Student: What is the target?

Tutor: It is a protein-tyrosine-phosphatase from Bacillota.

Student: Here is its sequence: MIKILFICHGNICRSVSAQYIMEDSAKKNGVELYVSSAATSREEIGNDIYSPAKRKLKEKGVPFSRHYARQATMSDYLSYDYLICMEENNVRNLNRMFNNDPDHKIYKLLSRDVSDPWYTNDFETAYNDIYEGCKAWLEKLS

And here is the starting design, an 82-residue minibinder: QVPMPSQAEIEAMTVEELKATLREKRRQLQPQFQATLAEFKAQMEAAGDDDDEVFDEEHDRLNDAIDERLAPIRAVYIRKSQ

Predicted structure:
């Protein structure tokens, strides 16, 4: 069973949205995946999904559960098959955290960055970018 | 109490300063948010209430209150970033 870890800065907007979008998409397509999410930073540890991001997921009909933001660990690096980042700065931070990615597990969701909707207040664009990336990844992995 | 910049101060900031200010003000507001949420959780426990949906609704309401305080800064950040 393939294990995917989505990564963003805080684990309250983009990466947690990607987790639940991918879980829903995989279920709807009969694909068995183990999906989680984590942050590069410790800034939001313990916090639930950011409320505007939660409202966007509800609006799009994507189911989700109570979330506790967490920082990615070396144990995550060892146990997951893919660490999928939202932006280039996430990739740089993961490489710093995990000794320059010796197992070649660090990727970006898209060729472009997914902008941080916490700053932009544009949750629709972020959702559409994440959905596009999740769809492409699900096709590659199935 | 976390002091907020005046509208004049916000308008004088660069995009980079606005972004840094948003992040700093969120960091400064988190202790009060966490304390209020912890008090709410304790009140639920004392009443024998373990309803996760009620707790999640309170979490969202408190987070929205933080966003309301940050709204003037975020509005200028968005405008200047276009």

Where does it sit?

Tutor: Its second and third helices cover a site that includes the target's aromatic Y50, W118 and Y119, acidic E43, E44 and D48, and basic K54, R55 and R66. Every structure and binding effect we discuss is computed rather than measured. Each step makes one swap in the incumbent, the best design so far.

Student: How is L22I expected to compare with the start?

Tutor: Binding is likely much impaired. Binder L22, in helix 2, rests against target W118 and Y119, and with isoleucine no reliable pose emerges. Both side chains are hydrophobic, so shape may matter: isoleucine branches closer to the backbone. L22 stays.

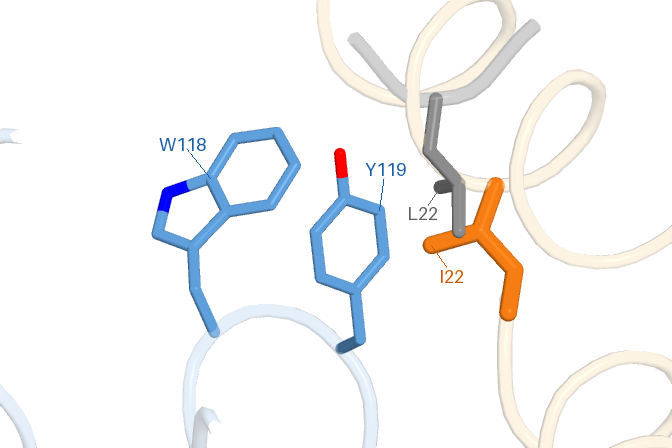
L22I beside target W118 and Y119, with the old side chain gray, the new one orange and target residues blue. These views use one predicted model apiece and draw its polar contacts as dashes; only those that persist from model to model count as bonds in the text.

Student: What is the expected affinity change for L22F?

Tutor: A large predicted decrease, so leucine stays. Again the binder cannot be placed with confidence. A ring might seem a natural partner for target W118 and Y119, but it is probably too bulky for the space leucine fills.

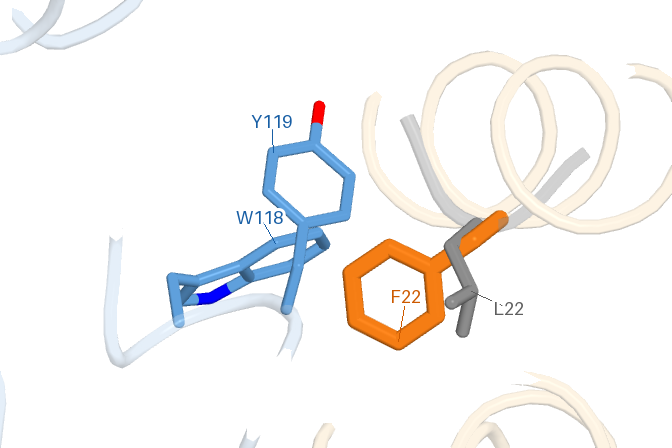
L22F laid onto the earlier design's pose, with target W118 and Y119.

Student: Does R74E raise, lower or preserve binding?

Tutor: It is predicted to lower it sharply. Binder R74, in helix 3, donates a hydrogen bond to the backbone of target W118. Glutamate is shorter, oppositely charged and unable to donate that bond, which may be why no dependable pose appears. R74 is retained.

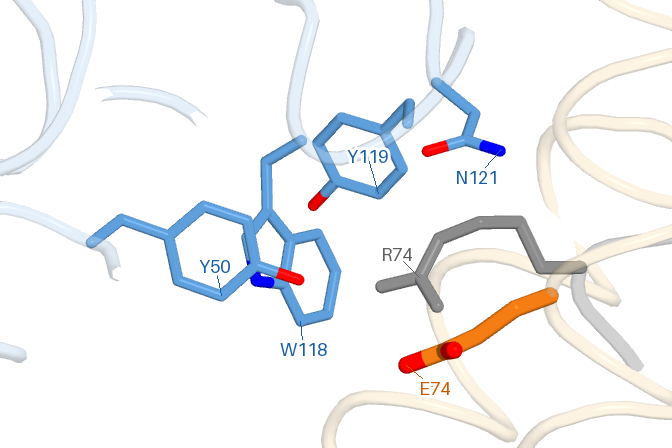
R74E laid onto the earlier design's pose, with target Y50, W118, Y119 and N121.

Student: How should R26L fare against the incumbent?

Tutor: Likely far worse. Binder R26, in helix 2, forms a salt bridge with target E44 while lying against W118. Leucine offers neither the charge nor the reach, a plausible reason its placement is uncertain. The start remains the incumbent.

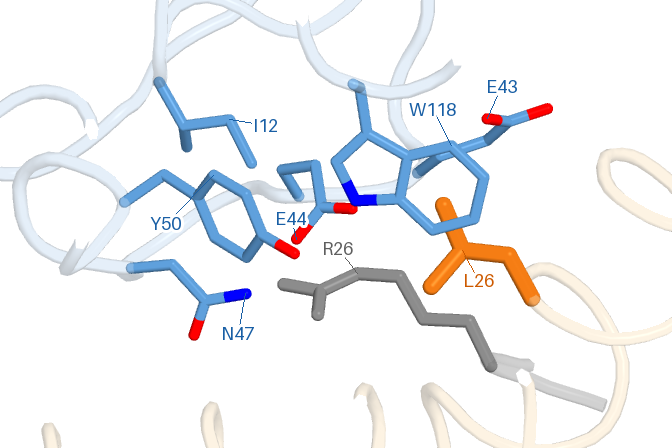
R26L with target I12, E43, E44, N47, Y50 and W118.

Student: What happens to affinity with K19I?

Tutor: A decrease is expected, and the swap is dropped. Either residue at this helix 2 position touches target Y119, but binder R23 loses its salt bridge to target E43, and binder F55 leaves target R66. A long, flexible, positive side chain may suit this spot better than a branched hydrophobic one.

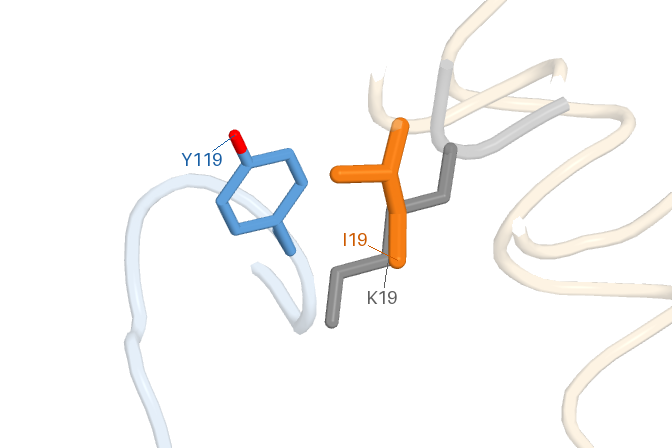
K19I beside target Y119.

Student: Which way, if any, does N63E move binding?

Tutor: Up, by the prediction, making this the new incumbent. Binder N63, in helix 3, lies against target Y50 and hydrogen bonds to S51. Glutamate keeps these contacts and adds a hydrogen bond to the S51 backbone, while binder D60 replaces D64 as another S51 partner. The longer side chain probably helps by bringing a good acceptor within reach of that backbone.

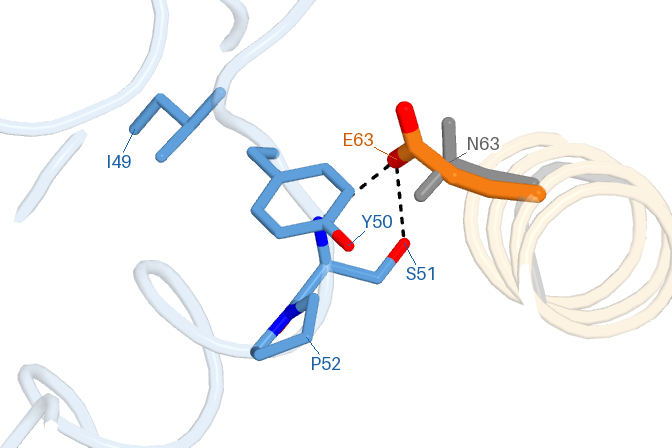
N63E with target I49, Y50, S51 and P52.

Student: What is the outlook for Q30L against that incumbent?

Tutor: Binding is likely improved, so Q30L is carried forward with N63E. Binder Q30, in helix 2, hydrogen bonds to target N47, whereas leucine only grazes E43, E44 and N47. Binder E63 also loses a hydrogen bond to target S51. These contacts don't explain the gain, though leucine's preference for helices might contribute.

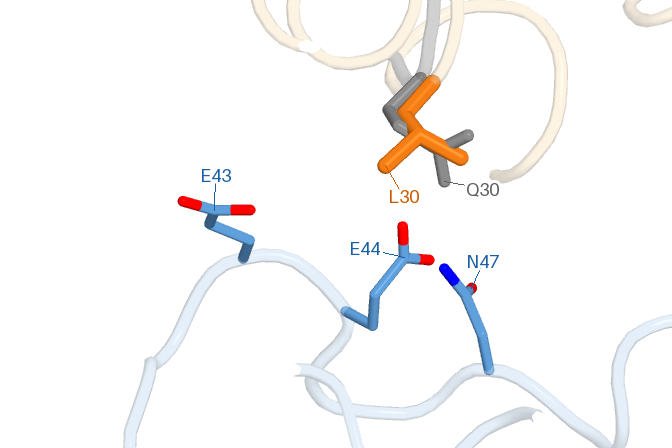
Q30L with target E43, E44 and N47.

Student: What affinity change should E16D bring?

Tutor: None to speak of is predicted, so E16 stays. Neither acid at this helix 2 position keeps in touch with the target. Elsewhere, binder Q34 gains a hydrogen bond to the target's I45 backbone, and target R66 gains a salt bridge with binder D52 but also a like-charged neighbor, binder K41.

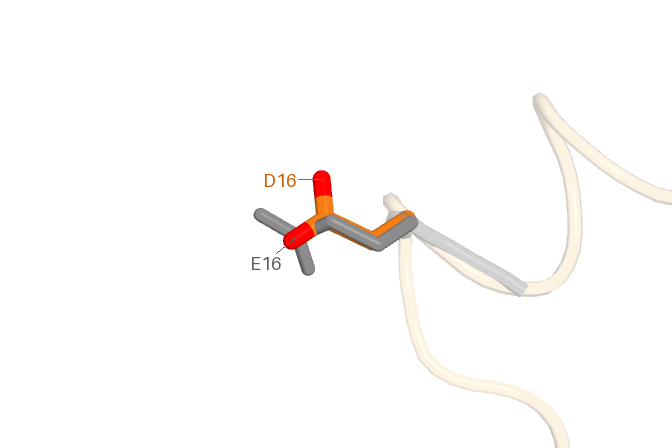
E16D, with no target residue close enough to be drawn.

Student: Does D60E strengthen, weaken or preserve binding?

Tutor: It likely preserves it, and the incumbent stands. Binder D60, in helix 3, hydrogen bonds to target S51 and pairs with K54. Glutamate still touches S51, without that bond, and pairs with R55 instead. Trading between neighboring positive charges appears to come out about even.

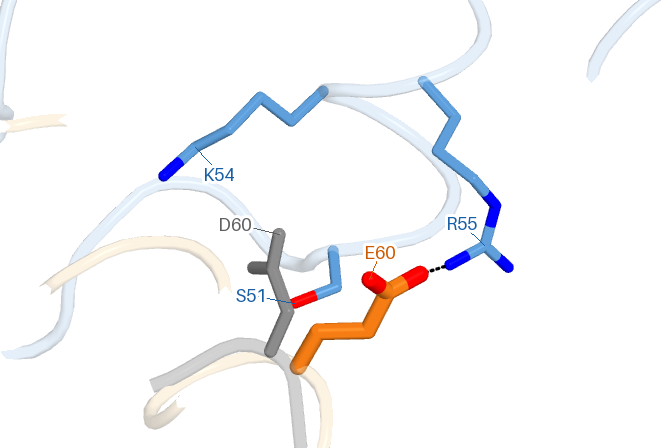
D60E with target S51, K54 and R55.

Student: How does I78W compare with the incumbent?

Tutor: Binding is likely impaired, so I78 stays. This helix 3 isoleucine sits against target T120. Tryptophan also reaches N121 and hydrogen bonds to the Y119 backbone, while target S51 trades its bond with binder D60 for one with D64. The contacts give no clear cause, but they show that touching more of the target need not help.

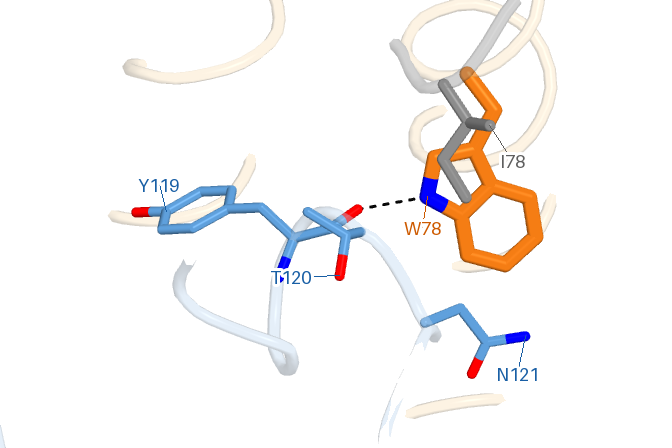
I78W with target Y119, T120 and N121.

Student: What is the expected affinity change for K19R?

Tutor: Essentially none is expected, and lysine stays. Arginine leans on target Y119 just as binder K19 does. Both are long and positive, which may be what isoleucine lacks here.

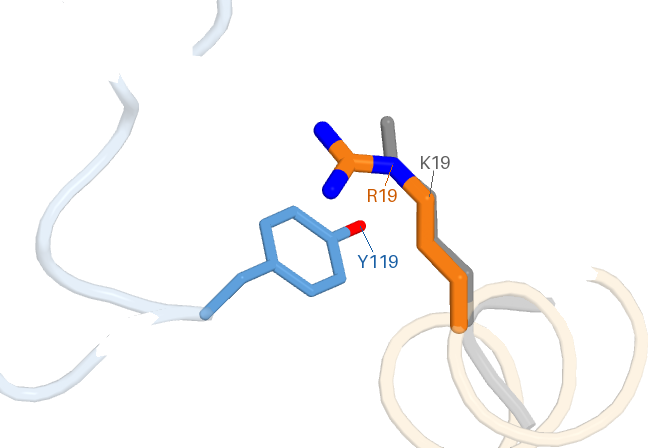
K19R beside target Y119.

Student: Does E63F raise, lower or preserve binding?

Tutor: It lowers predicted binding greatly, so E63 is kept. In the incumbent, that glutamate nestles against target Y50 and S51, while phenylalanine meets N47 instead. Binder D60 also loses its hydrogen bond to target S51, and binder D64 gains one. A bulky ring seems a poor substitute for a slender polar side chain here.

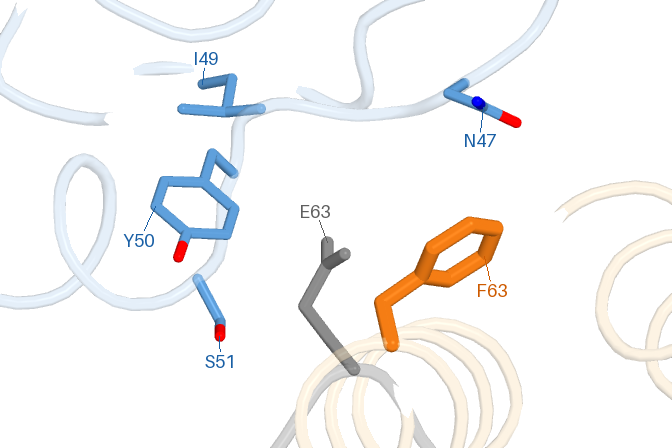
E63F with target N47, I49, Y50 and S51.

Student: Where does V15P stand relative to the incumbent?

Tutor: Its binding is likely comparable, and valine stays. Neither residue has a lasting target contact. Proline often disrupts helices, but binder position 15 lies near the beginning of helix 2, where it is probably easier to accommodate.

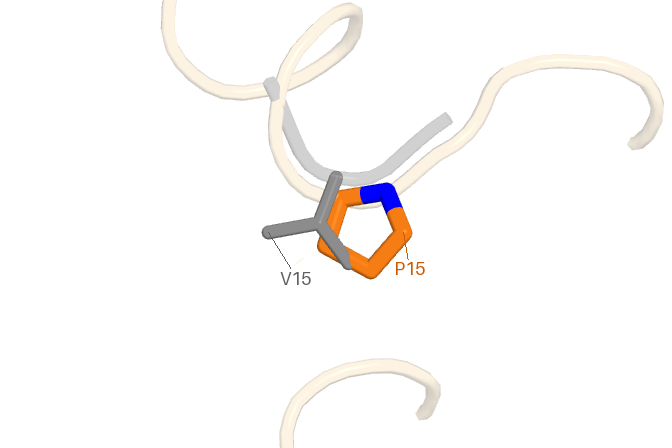
V15P, with no target residue near enough to be drawn.

Student: What does D67G do to affinity?

Tutor: An increase is predicted, and D67G joins N63E/Q30L in the incumbent. Binder D67, in helix 3, touches and hydrogen bonds to target Y50, whereas glycine makes no persistent contact. Binder D60 and E63 give up contacts with target S51, but binder D52 gains a salt bridge and a backbone hydrogen bond to target R66. Removing the aspartate may spare the cost of partly burying a charge, or let the helix settle better.

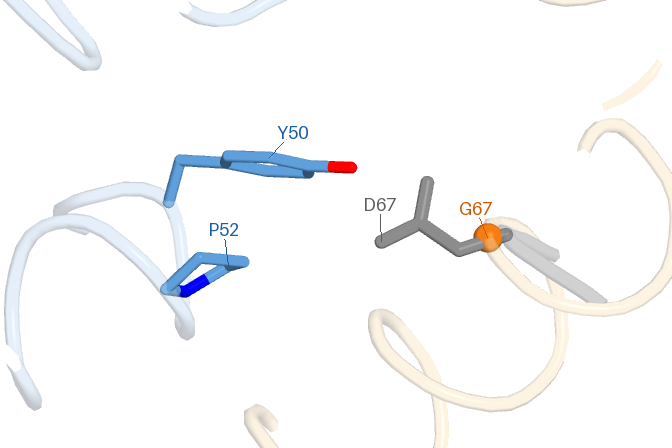
D67G with target Y50 and P52.

Student: Is binding raised, lowered or preserved by L22Y?

Tutor: Lowered severely, according to the prediction, so L22 stays. Tyrosine still contacts target W118 and Y119 and adds a hydrogen bond to the W118 backbone. However, binder R74 loses its own bond to that backbone, and binder L70 comes away from W118. Taken with isoleucine and phenylalanine, this suggests a space closely fitted to leucine.

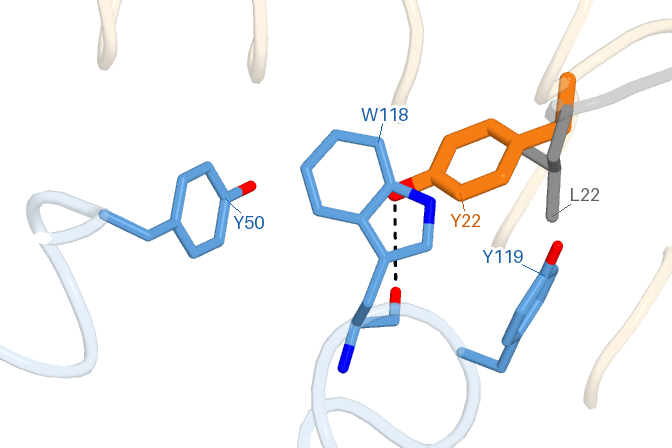
L22Y with target Y50, W118 and Y119.

Student: How is H59Y expected to compare?

Tutor: It likely binds about as well, and histidine remains. Binder H59, in helix 3, rests on target D48. Tyrosine does too, adding a hydrogen bond to its backbone. Losses nearby, including binder D60's packing against target K54, may offset that addition.

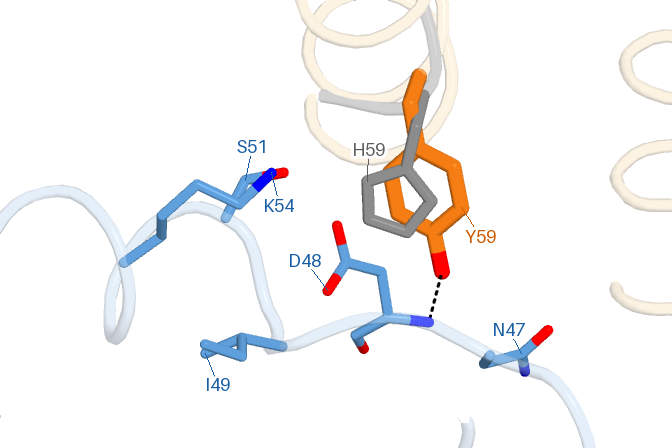
H59Y with target N47, D48, I49, S51 and K54.

Student: What affinity change is expected from D60Y?

Tutor: A large computed decrease, so D60 is retained. Its salt bridge to target K54 disappears as tyrosine lies against S51 and R55 and hydrogen bonds to K58. The binder shifts, and its R23 and R26 lose their salt bridges to target E43 and E44. Since glutamate is tolerated, this basic patch seems to favor an acid over a large neutral ring.

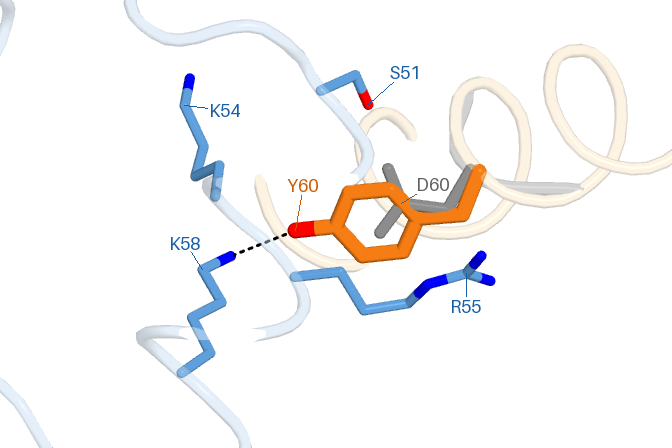
D60Y, with the old binder laid onto the new pose, beside target S51, K54, R55 and K58.

Student: On the present incumbent, does K19R raise, lower or preserve binding?

Tutor: It is again predicted to preserve it. Both side chains meet target Y119 and appear interchangeable, so K19 stays.

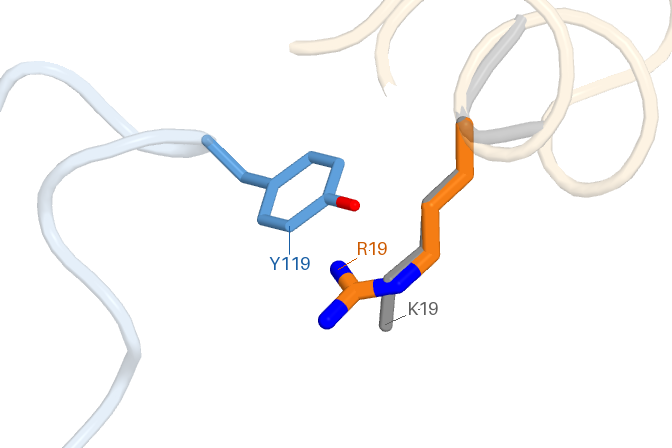
K19R next to target Y119.

Student: How does E63Y fare against the incumbent?

Tutor: Binding is likely much impaired, and glutamate stays. Tyrosine keeps the contact with target Y50 and adds hydrogen bonds to E44 and N47. Binder L30 and F33 gain packing too, but binder L22 loses target W118, and binder D52 loses its backbone hydrogen bond to target R66. As with phenylalanine, a ring here may be hard to fit without disturbing other contacts.

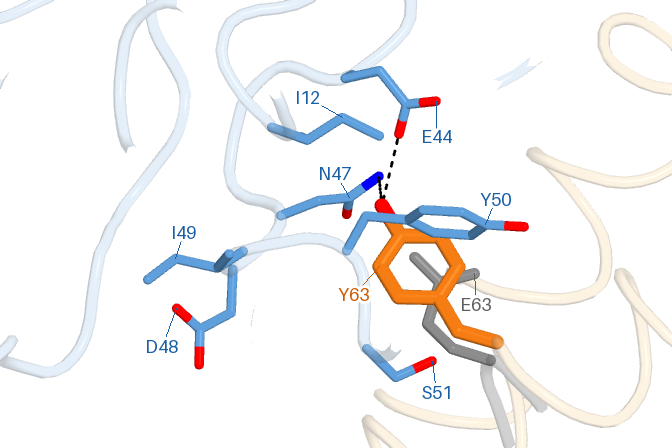
E63Y with target I12, E44, N47, D48, I49, Y50 and S51.

Student: Which design is best overall?

Tutor: Q30L/N63E/D67G, which is predicted to bind far better than the start and has a confidently modelled interface.

Its sequence is: QVPMPSQAEIEAMTVEELKATLREKRRQLLPQFQATLAEFKAQMEAAGDDDDEVFDEEHDRLEDAIGERLAPIRAVYIRKSQ

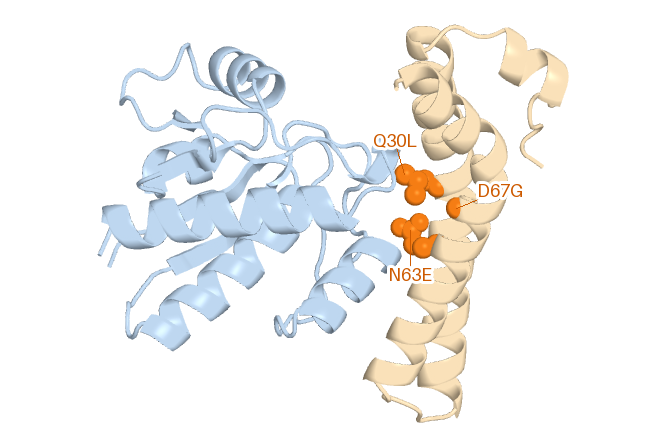
The whole final complex, with the target pale blue, the binder pale orange and the side chains that differ from the start as orange spheres.

Student: So what does this target want from a binder?

Tutor: The predictions favor a close fit around target W118 and Y119. On the binder, that means leucine at 22, arginine at 74 to bond with the W118 backbone, and arginine at 26 to touch W118 while pairing with target E44. Lysine or arginine suits binder position 19, and isoleucine does better than tryptophan at 78. Binder R23, L70 and Y77 also make contacts, though no swap tests them.

Facing target Y50 through R55, they favor an acid at binder position 60, glutamate at 63 and glycine over aspartate at 67. Leucine is preferred to glutamine at 30 despite scant contact. They argue against aromatic rings at 22, 60 and 63, isoleucine at 19 or 22, leucine at 26 and charge reversal at 74, even where the new side chain brings a hydrogen bond of its own.